# Mutating a minibinder against ribosomal protein bS6

The target is small ribosomal subunit protein bS6 from unclassified Deltaproteobacteria.

Target sequence: MREYEVVYILDPALTDAEVQRSIDKMTEIITRHGGAILRLQNMGKKTLAYKINKQSKGHYIAVDFCADNTTIGEMERVLKLDERVLRYLSIKLGEDVEVETRRKEIIEEAELLAKTLELNAQRERDARQGSQAPQEHVEERA

Starting binder: QNKFLRFEPSFESPEDAKLFRKFHRQFLAEVILNPPEDGGDDDDGFERLYEEMLEEFEEYKRRRQ

Predicted structure:
Amino acid sequence: MREYEVVYILDPALTDAEVQRSIDKMTEIITRHGGAILRLQNMGKKTLAYKINKQSKGHYIAVDFCADNTTIGEMERVLKLDERVLRYLSIKLGEDVEVETRRKEIIEEAELLAKTLELNAQRERDARQGSQAPQEHVEERA
Amino acid sequence: QNKFLRFEPSFESPEDAKLFRKFHRQFLAEVILNPPEDGGDDDDGFERLYEEMLEEFEEYKRRRQ
């Protein structure tokens, strides 16, 4: 299977129930075609980086999943026909992806982030008594 | 059209794919949480920003090699 992330932007005027129905429709397409959802994020209303149809806000949904090429095509077809979808972006994140391996990686990343945040909070409390040299190594992009 | 975009980059190794996912997630967090101050009303602005991230990723790979 290939891994994709689809980010789509809904009309900000939609109710929570209408947003959830859109999420459920996309989820069903994925599972009906034998795909697997790795992560689903209802990100809420956000200021757009650029206007779409004179709107400055949109409701962002992000779905990270494993599926075949037929699944992504069907999802895009449905998104293109839905007037409430302002924009979508589909990104291939990997080829020949093993679902359970990716699920474990995502869980481990979330756990590491949570531990990092807890450790930094502890260091912040400790540093109030004195200064501690930053550990930031500058890896400048090319 | 520009409203609906698909990007399908090719990866030479699993390590490159993993690195790309990091760039992609950082891009989404940055653009969604801190949109450009003067993005304007250009309908293809999101695509341009994403293509800029792709160029940064390719440059990063070249410098590591």

All structures and effects here come from comparing computed models, and none is measured.

## Step 1

Mutating D to Y at position 43 and D to E at position 44 is predicted to impair binding. Loop residue D43 has a backbone hydrogen bond with target R87, which D44, in the second helix, only grazes. The variant cannot be placed reliably, so the cause is unclear.

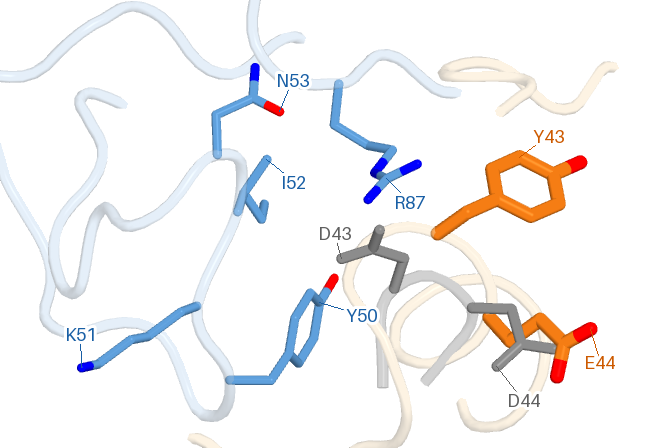
D to Y at 43 and D to E at 44 near target Y50 and R87, with old side chains gray, new ones orange and target residues blue. Each close-up shows one of several predicted models, with close polar atoms joined by dashes; the description keeps to bonds found in a majority of the models.

## Step 2

With L to E at position 5, F to I at 20 and R to D at 21, the modelled interface deteriorates sharply. In the template, strand residue L5 lies against target L89. On the first helix, F20 covers target I91 and L93, and R21 forms a salt bridge with target E105. Lost hydrophobic contact and charge reversal are both plausible causes, but no dependable pose emerges.

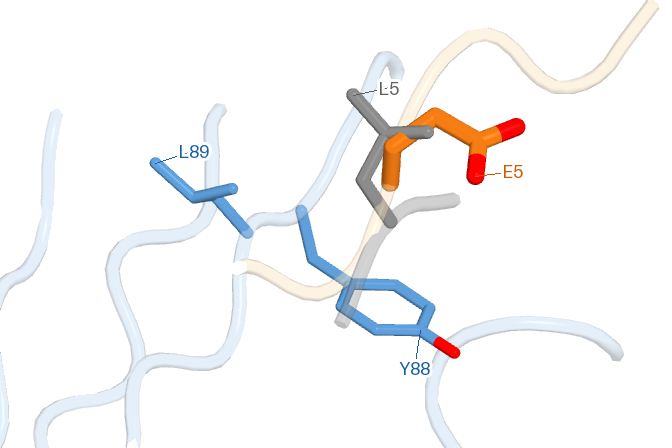
L to E at 5, overlaid on the template's pose, with target Y88 and L89.

## Step 3

F to Q at position 4 and R to N at 21 make the design far less likely to bind, by the model. The strand's F4 rests on target K80 and Y88, while R21 reaches target L93 and E105. The replacements give up an aromatic ring and a positive charge, and the binder's placement becomes uncertain.

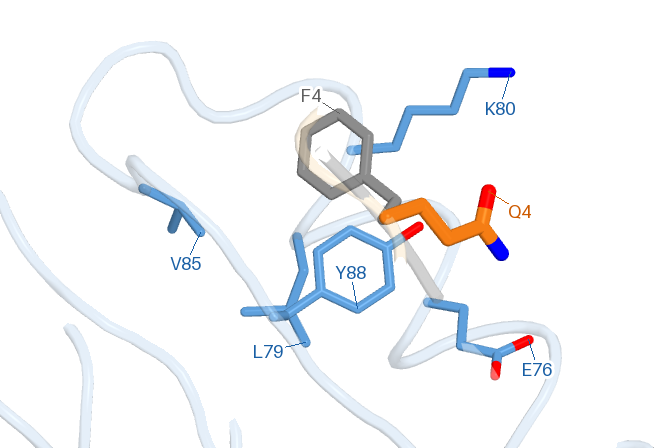
F to Q at 4, with target K80 and Y88.

## Step 4

N to T at position 2, D to E at 43 and E to D at 59 are together predicted to be harmless. Position 2, near the binder's tip, still just brushes target R87, and E43 keeps the backbone bond to it. Position 59, in the second helix, has no lasting target contact. The template stays.

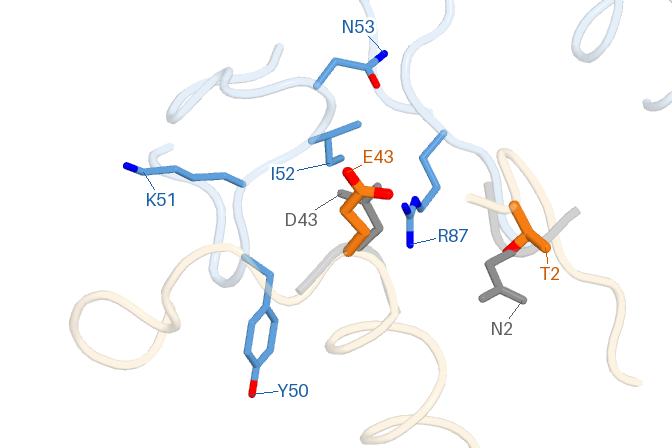
D to E at 43 and N to T at 2, with target Y50 and R87.

## Step 5

The combination of R to F at position 6, E to Q at 8 and D to K at 42 is predicted to impair binding severely. Strand residue R6 bonds with target N69 and E76, and E8, just beyond it, with target Y4. Loop residue D42 lies near target K51, which a lysine might repel. With no trustworthy pose, the effects cannot be separated.

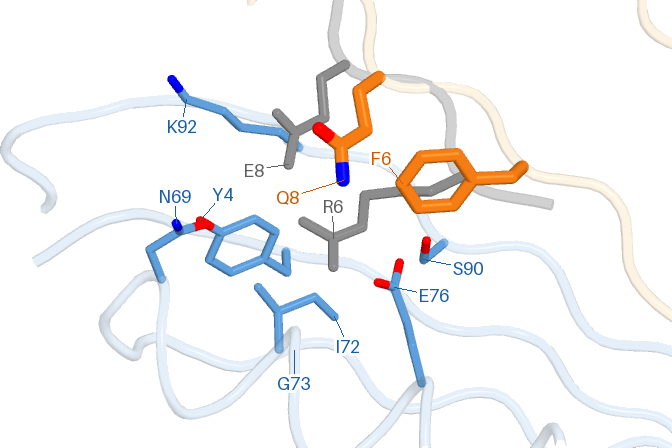
R to F at 6 and E to Q at 8, with target Y4, E76 and K92.

## Step 6

The modelled interface deteriorates greatly with R to N at position 6 and E to L at 56. E56, in the second helix, has no persistent target contact, so suspicion falls on losing R6's reach to target E76. The variant's pose is too uncertain to confirm this.

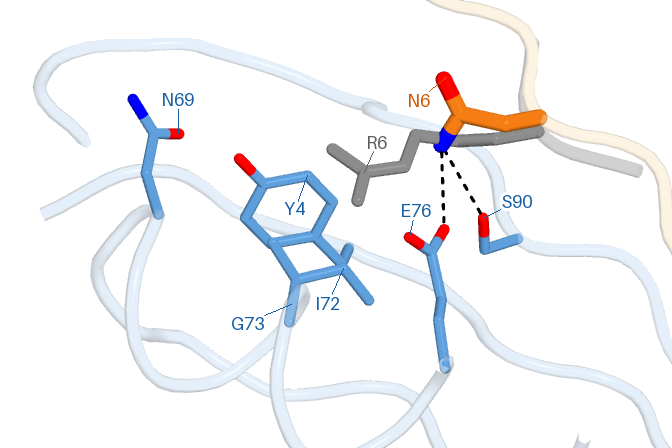
R to N at 6, with target N69 and E76.

## Step 7

R to T at position 6, paired with L to A at 33, is predicted to be harmful. L33, in the first helix, makes no regular contact with the target. Threonine may be too short to reach target E76, though again the model cannot settle on a placement.

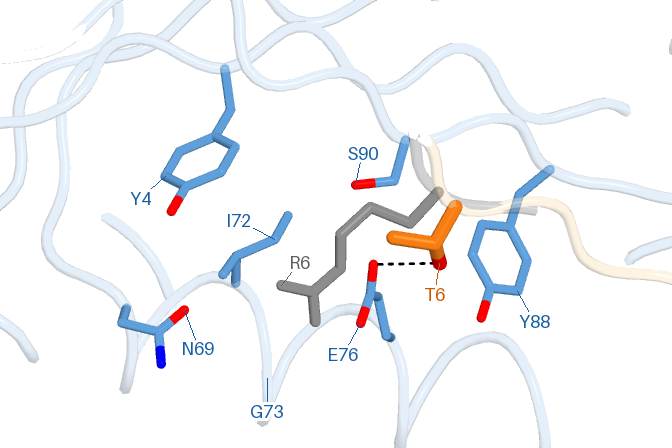
R to T at 6, with target I72, E76 and S90.

## Step 8

R to H at position 6 leaves predicted binding about the same, and the template is kept. Histidine gives up arginine's contacts with target N69 and I72, but hydrogen-bonds to E76 and still touches S90. This suggests that a donor able to reach E76 can stand in for the salt bridge.

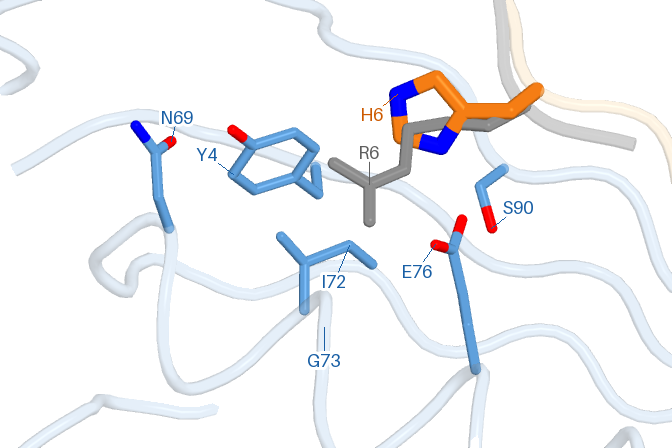
R to H at 6, with target E76 and S90.

## Step 9

G to P at position 39 makes the design far more likely to bind, by the model. In the binder's long loop, glycine only skims target A49 and Y50, whereas proline nestles against T47, Y50, K51 and S56. Binder G40 gains a backbone bond with target A49, and D42 settles against target Y50. Proline probably both adds contact surface and stiffens a flexible loop. This becomes the template.

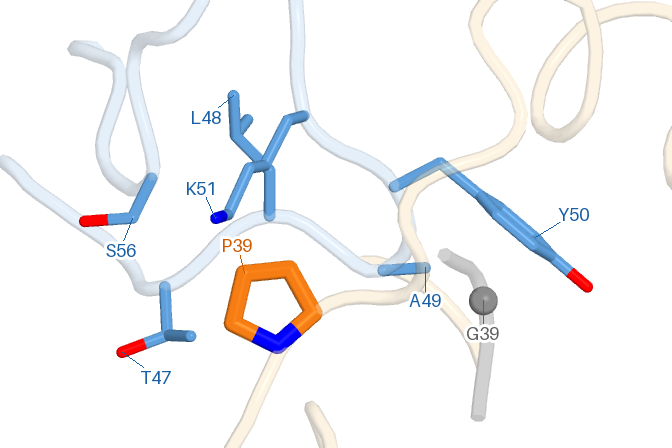
G to P at 39, with the old binder overlaid on the new pose beside target T47, Y50, K51 and S56.

## Step 10

With H to W at position 24 and G to P at 40, the modelled interface improves, and both mutations enter the template. On the first helix, tryptophan preserves histidine's hydrogen bond to target E5 and extends its contact from I91 and L93 to L89. Its large ring and NH group seem suited to a hydrophobic patch bordered by an acid.

In the loop, P40 leans on target Y50 and keeps a backbone bond with K51, but not with A49. Binder D41 loses its salt bridge to target K51, and D43 its bond to target R87. Either mutation could account for the gain.

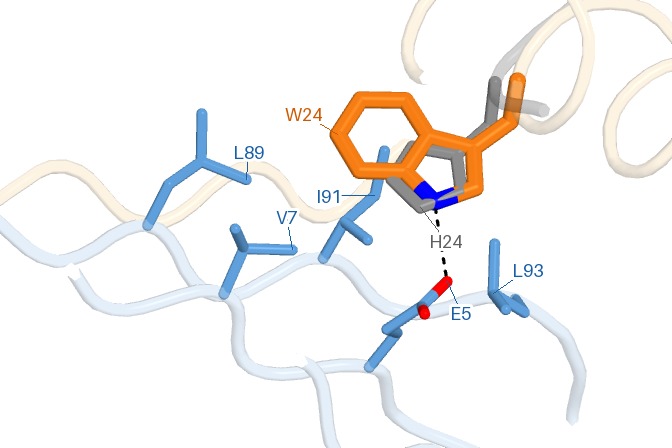
H to W at 24, with target E5, L89, I91 and L93.

## Step 11

L to N at position 33 has no clear effect on predicted binding and is not carried forward. Both side chains only graze target K46 from the first helix, which may explain the tolerance.

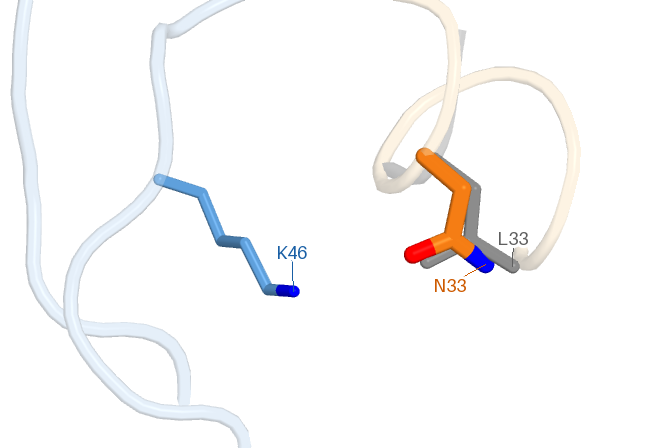
L to N at 33, with target K46.

## Step 12

L to Y at position 28 is predicted to be very harmful. Leucine, on the first helix, sits against target V7, while tyrosine makes only faint contact with V7 and A62. Binder I32 loses target M43 and K46, and E8 its bond to target Y4. The ring is probably too bulky here and displaces the helix.

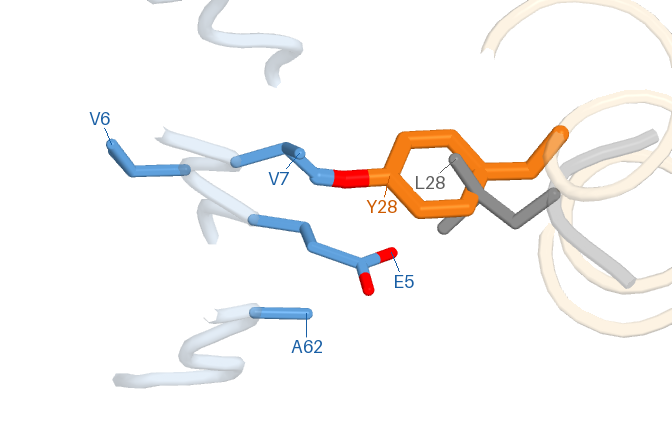
L to Y at 28, with target V7 and A62.

## Step 13

After W to I at position 24 and P to Q at 40, the design is much less likely to bind, by the model. Isoleucine cannot donate tryptophan's hydrogen bond to target E5, and glutamine lacks proline's rigidity beside target Y50. No reliable pose shows which matters more.

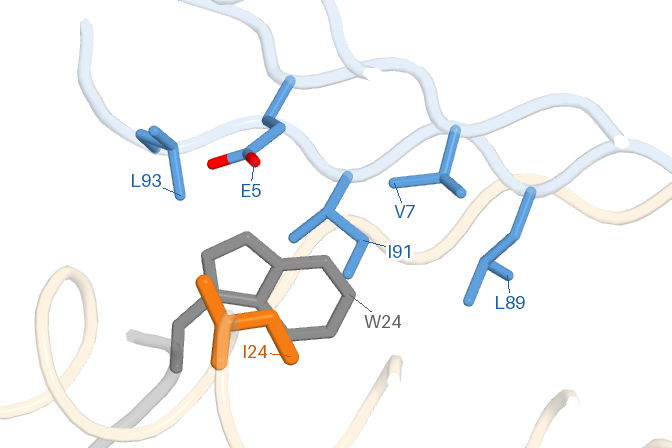
W to I at 24, with target E5, L89 and I91.

## Step 14

P to K at position 9 is predicted to impair binding. This loop position follows the binder's strand and hardly meets the target in either form. Binder K3 gains contacts with target L79 and K80, but R6 loses target I72 and S90, and F7 loses L89. Proline may help hold the strand in place.

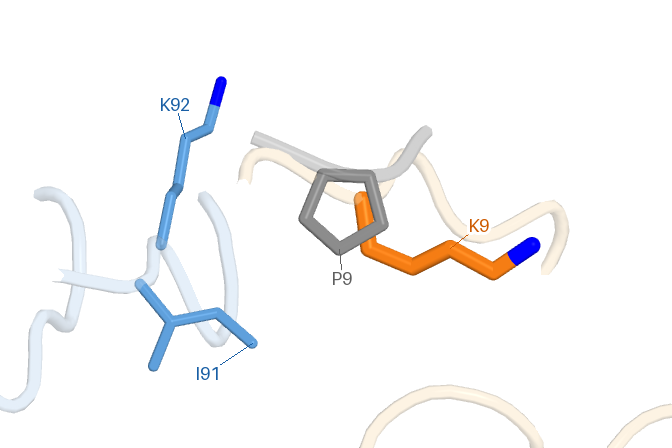
P to K at 9, with target I91 and K92.

## Step 15

The modelled interface deteriorates with F to H at position 4 and F to L at 46. H4 retains target Y88 but loses K80. In the second helix, F46's light touch on target Y50 disappears with leucine. Both sites lose hydrophobic surface, and either could be responsible.

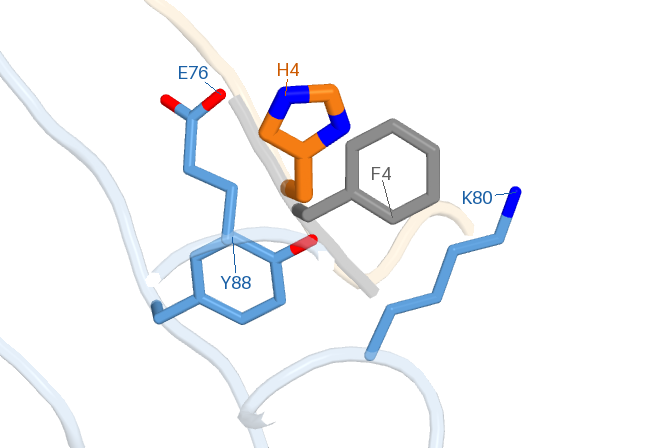
F to H at 4, with target K80 and Y88.

## Step 16

L to K at position 5, F to V at 7 and S to E at 10 are together predicted to improve binding, giving a new template. Both strand positions keep their backbone bonds, to target Y88, S90 and K92. K5 lies against target L89, presumably through its hydrocarbon stem, while V7 keeps I91 but loses L89.

Loop residue E10 brings a like charge near target E95, which would not explain a gain. Binder R6 now rests against target E76, and E8 gains a salt bridge with target R2 and closer contact with Y4, hinting at a better-seated strand.

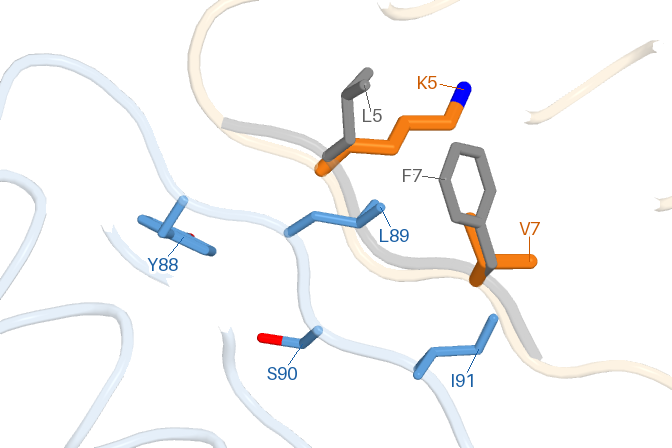
F to V at 7 and L to K at 5, with target Y88, L89, S90 and I91.

## Step 17

V to Y at position 7 is predicted to be harmless but no help, so valine stays. Tyrosine keeps the backbone bonds to target S90 and K92 and the contact with I91, while gains and losses elsewhere seem to balance. Backbone pairing appears to matter more here than side-chain size.

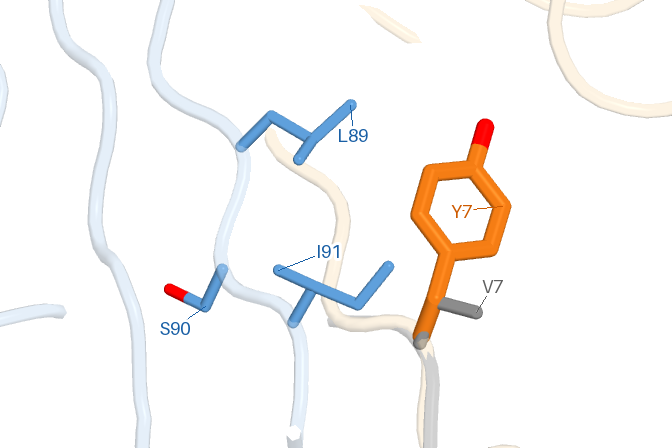
V to Y at 7, with target S90 and I91.

## Step 18

F to H at position 4, K to L at 5 and F to L at 46 are predicted to impair binding greatly. H4 trades target K80 for a hydrogen bond with E76, and position 5 loses its backbone bond to target Y88. In the current template, F46 is surrounded by target L48, A49, Y50, I52 and R87, whereas leucine reaches only L89. Binder R21 also loses its salt bridge to target E105. The damage appears spread across the interface.

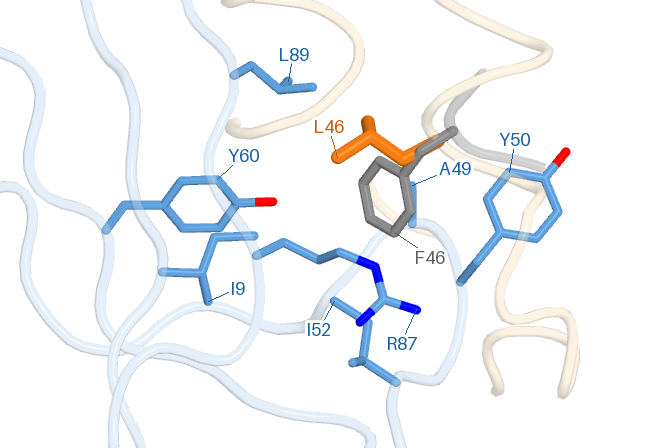
F to L at 46, with target Y50, I52, R87 and L89.

## Step 19

K to L at position 5, alone, makes the design less likely to bind, by the model. Leucine has the same backbone bonds and the same contact with target L89, so local contacts do not explain the drop. Binder N2 and K3 gain hydrogen bonds, while R6 loses target S90, and P9 and F11 lose K92. Lysine probably contributed to the gain in step 16, and it stays.

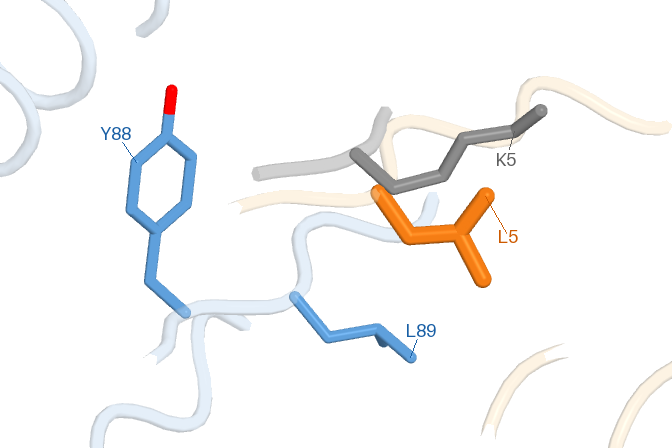
K to L at 5, with target Y88 and L89.

## What the target wants from a binder

The best design comes from step 16 and carries K5, V7, E10, W24, P39 and P40. By the model, it is far more likely to bind than the starting design.

Final binder: QNKFKRVEPEFESPEDAKLFRKFWRQFLAEVILNPPEDPPDDDDGFERLYEEMLEEFEEYKRRRQ

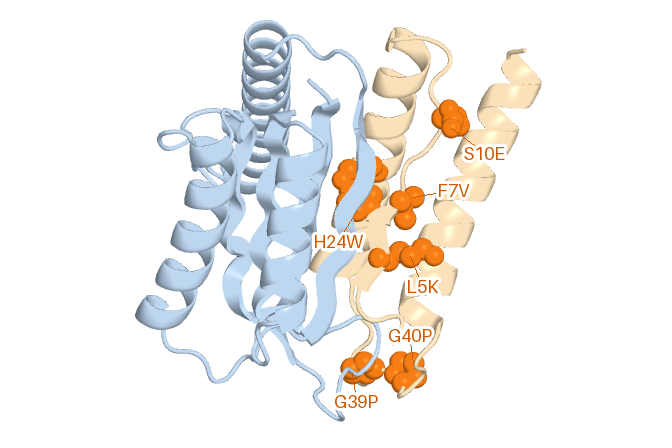
The final complex, with the target pale blue, the binder pale orange and side chains that differ from the start as orange spheres.

The predictions favor a binder strand, positions 3 to 7, whose backbone pairs with target Y88, S90 and K92. They prefer lysine to leucine at 5, a donor that reaches target E76 at 6 (arginine or histidine), and proline at 9. Position 7 accepts valine or tyrosine.

On the first helix, they favor hydrophobic cover for target V7, L89, I91 and L93 from F20, W24 and L28, with W24 and R25 bonding to target E5 and R21 to E105. Around target T47 to K51, they favor a proline-stiffened loop, with P39 the clearest single gain. Phenylalanines at 4 and 46 also look worth keeping, although they, like F20, R21 and W24, were only changed alongside other positions.

The models argue against tyrosine at 28 and lysine at 9 and, less directly, against short polar residues or phenylalanine at 6 and losing the positive charge at 21. Peripheral positions 2, 33 and 59 tolerate the neutral swaps described above, with no predicted benefit.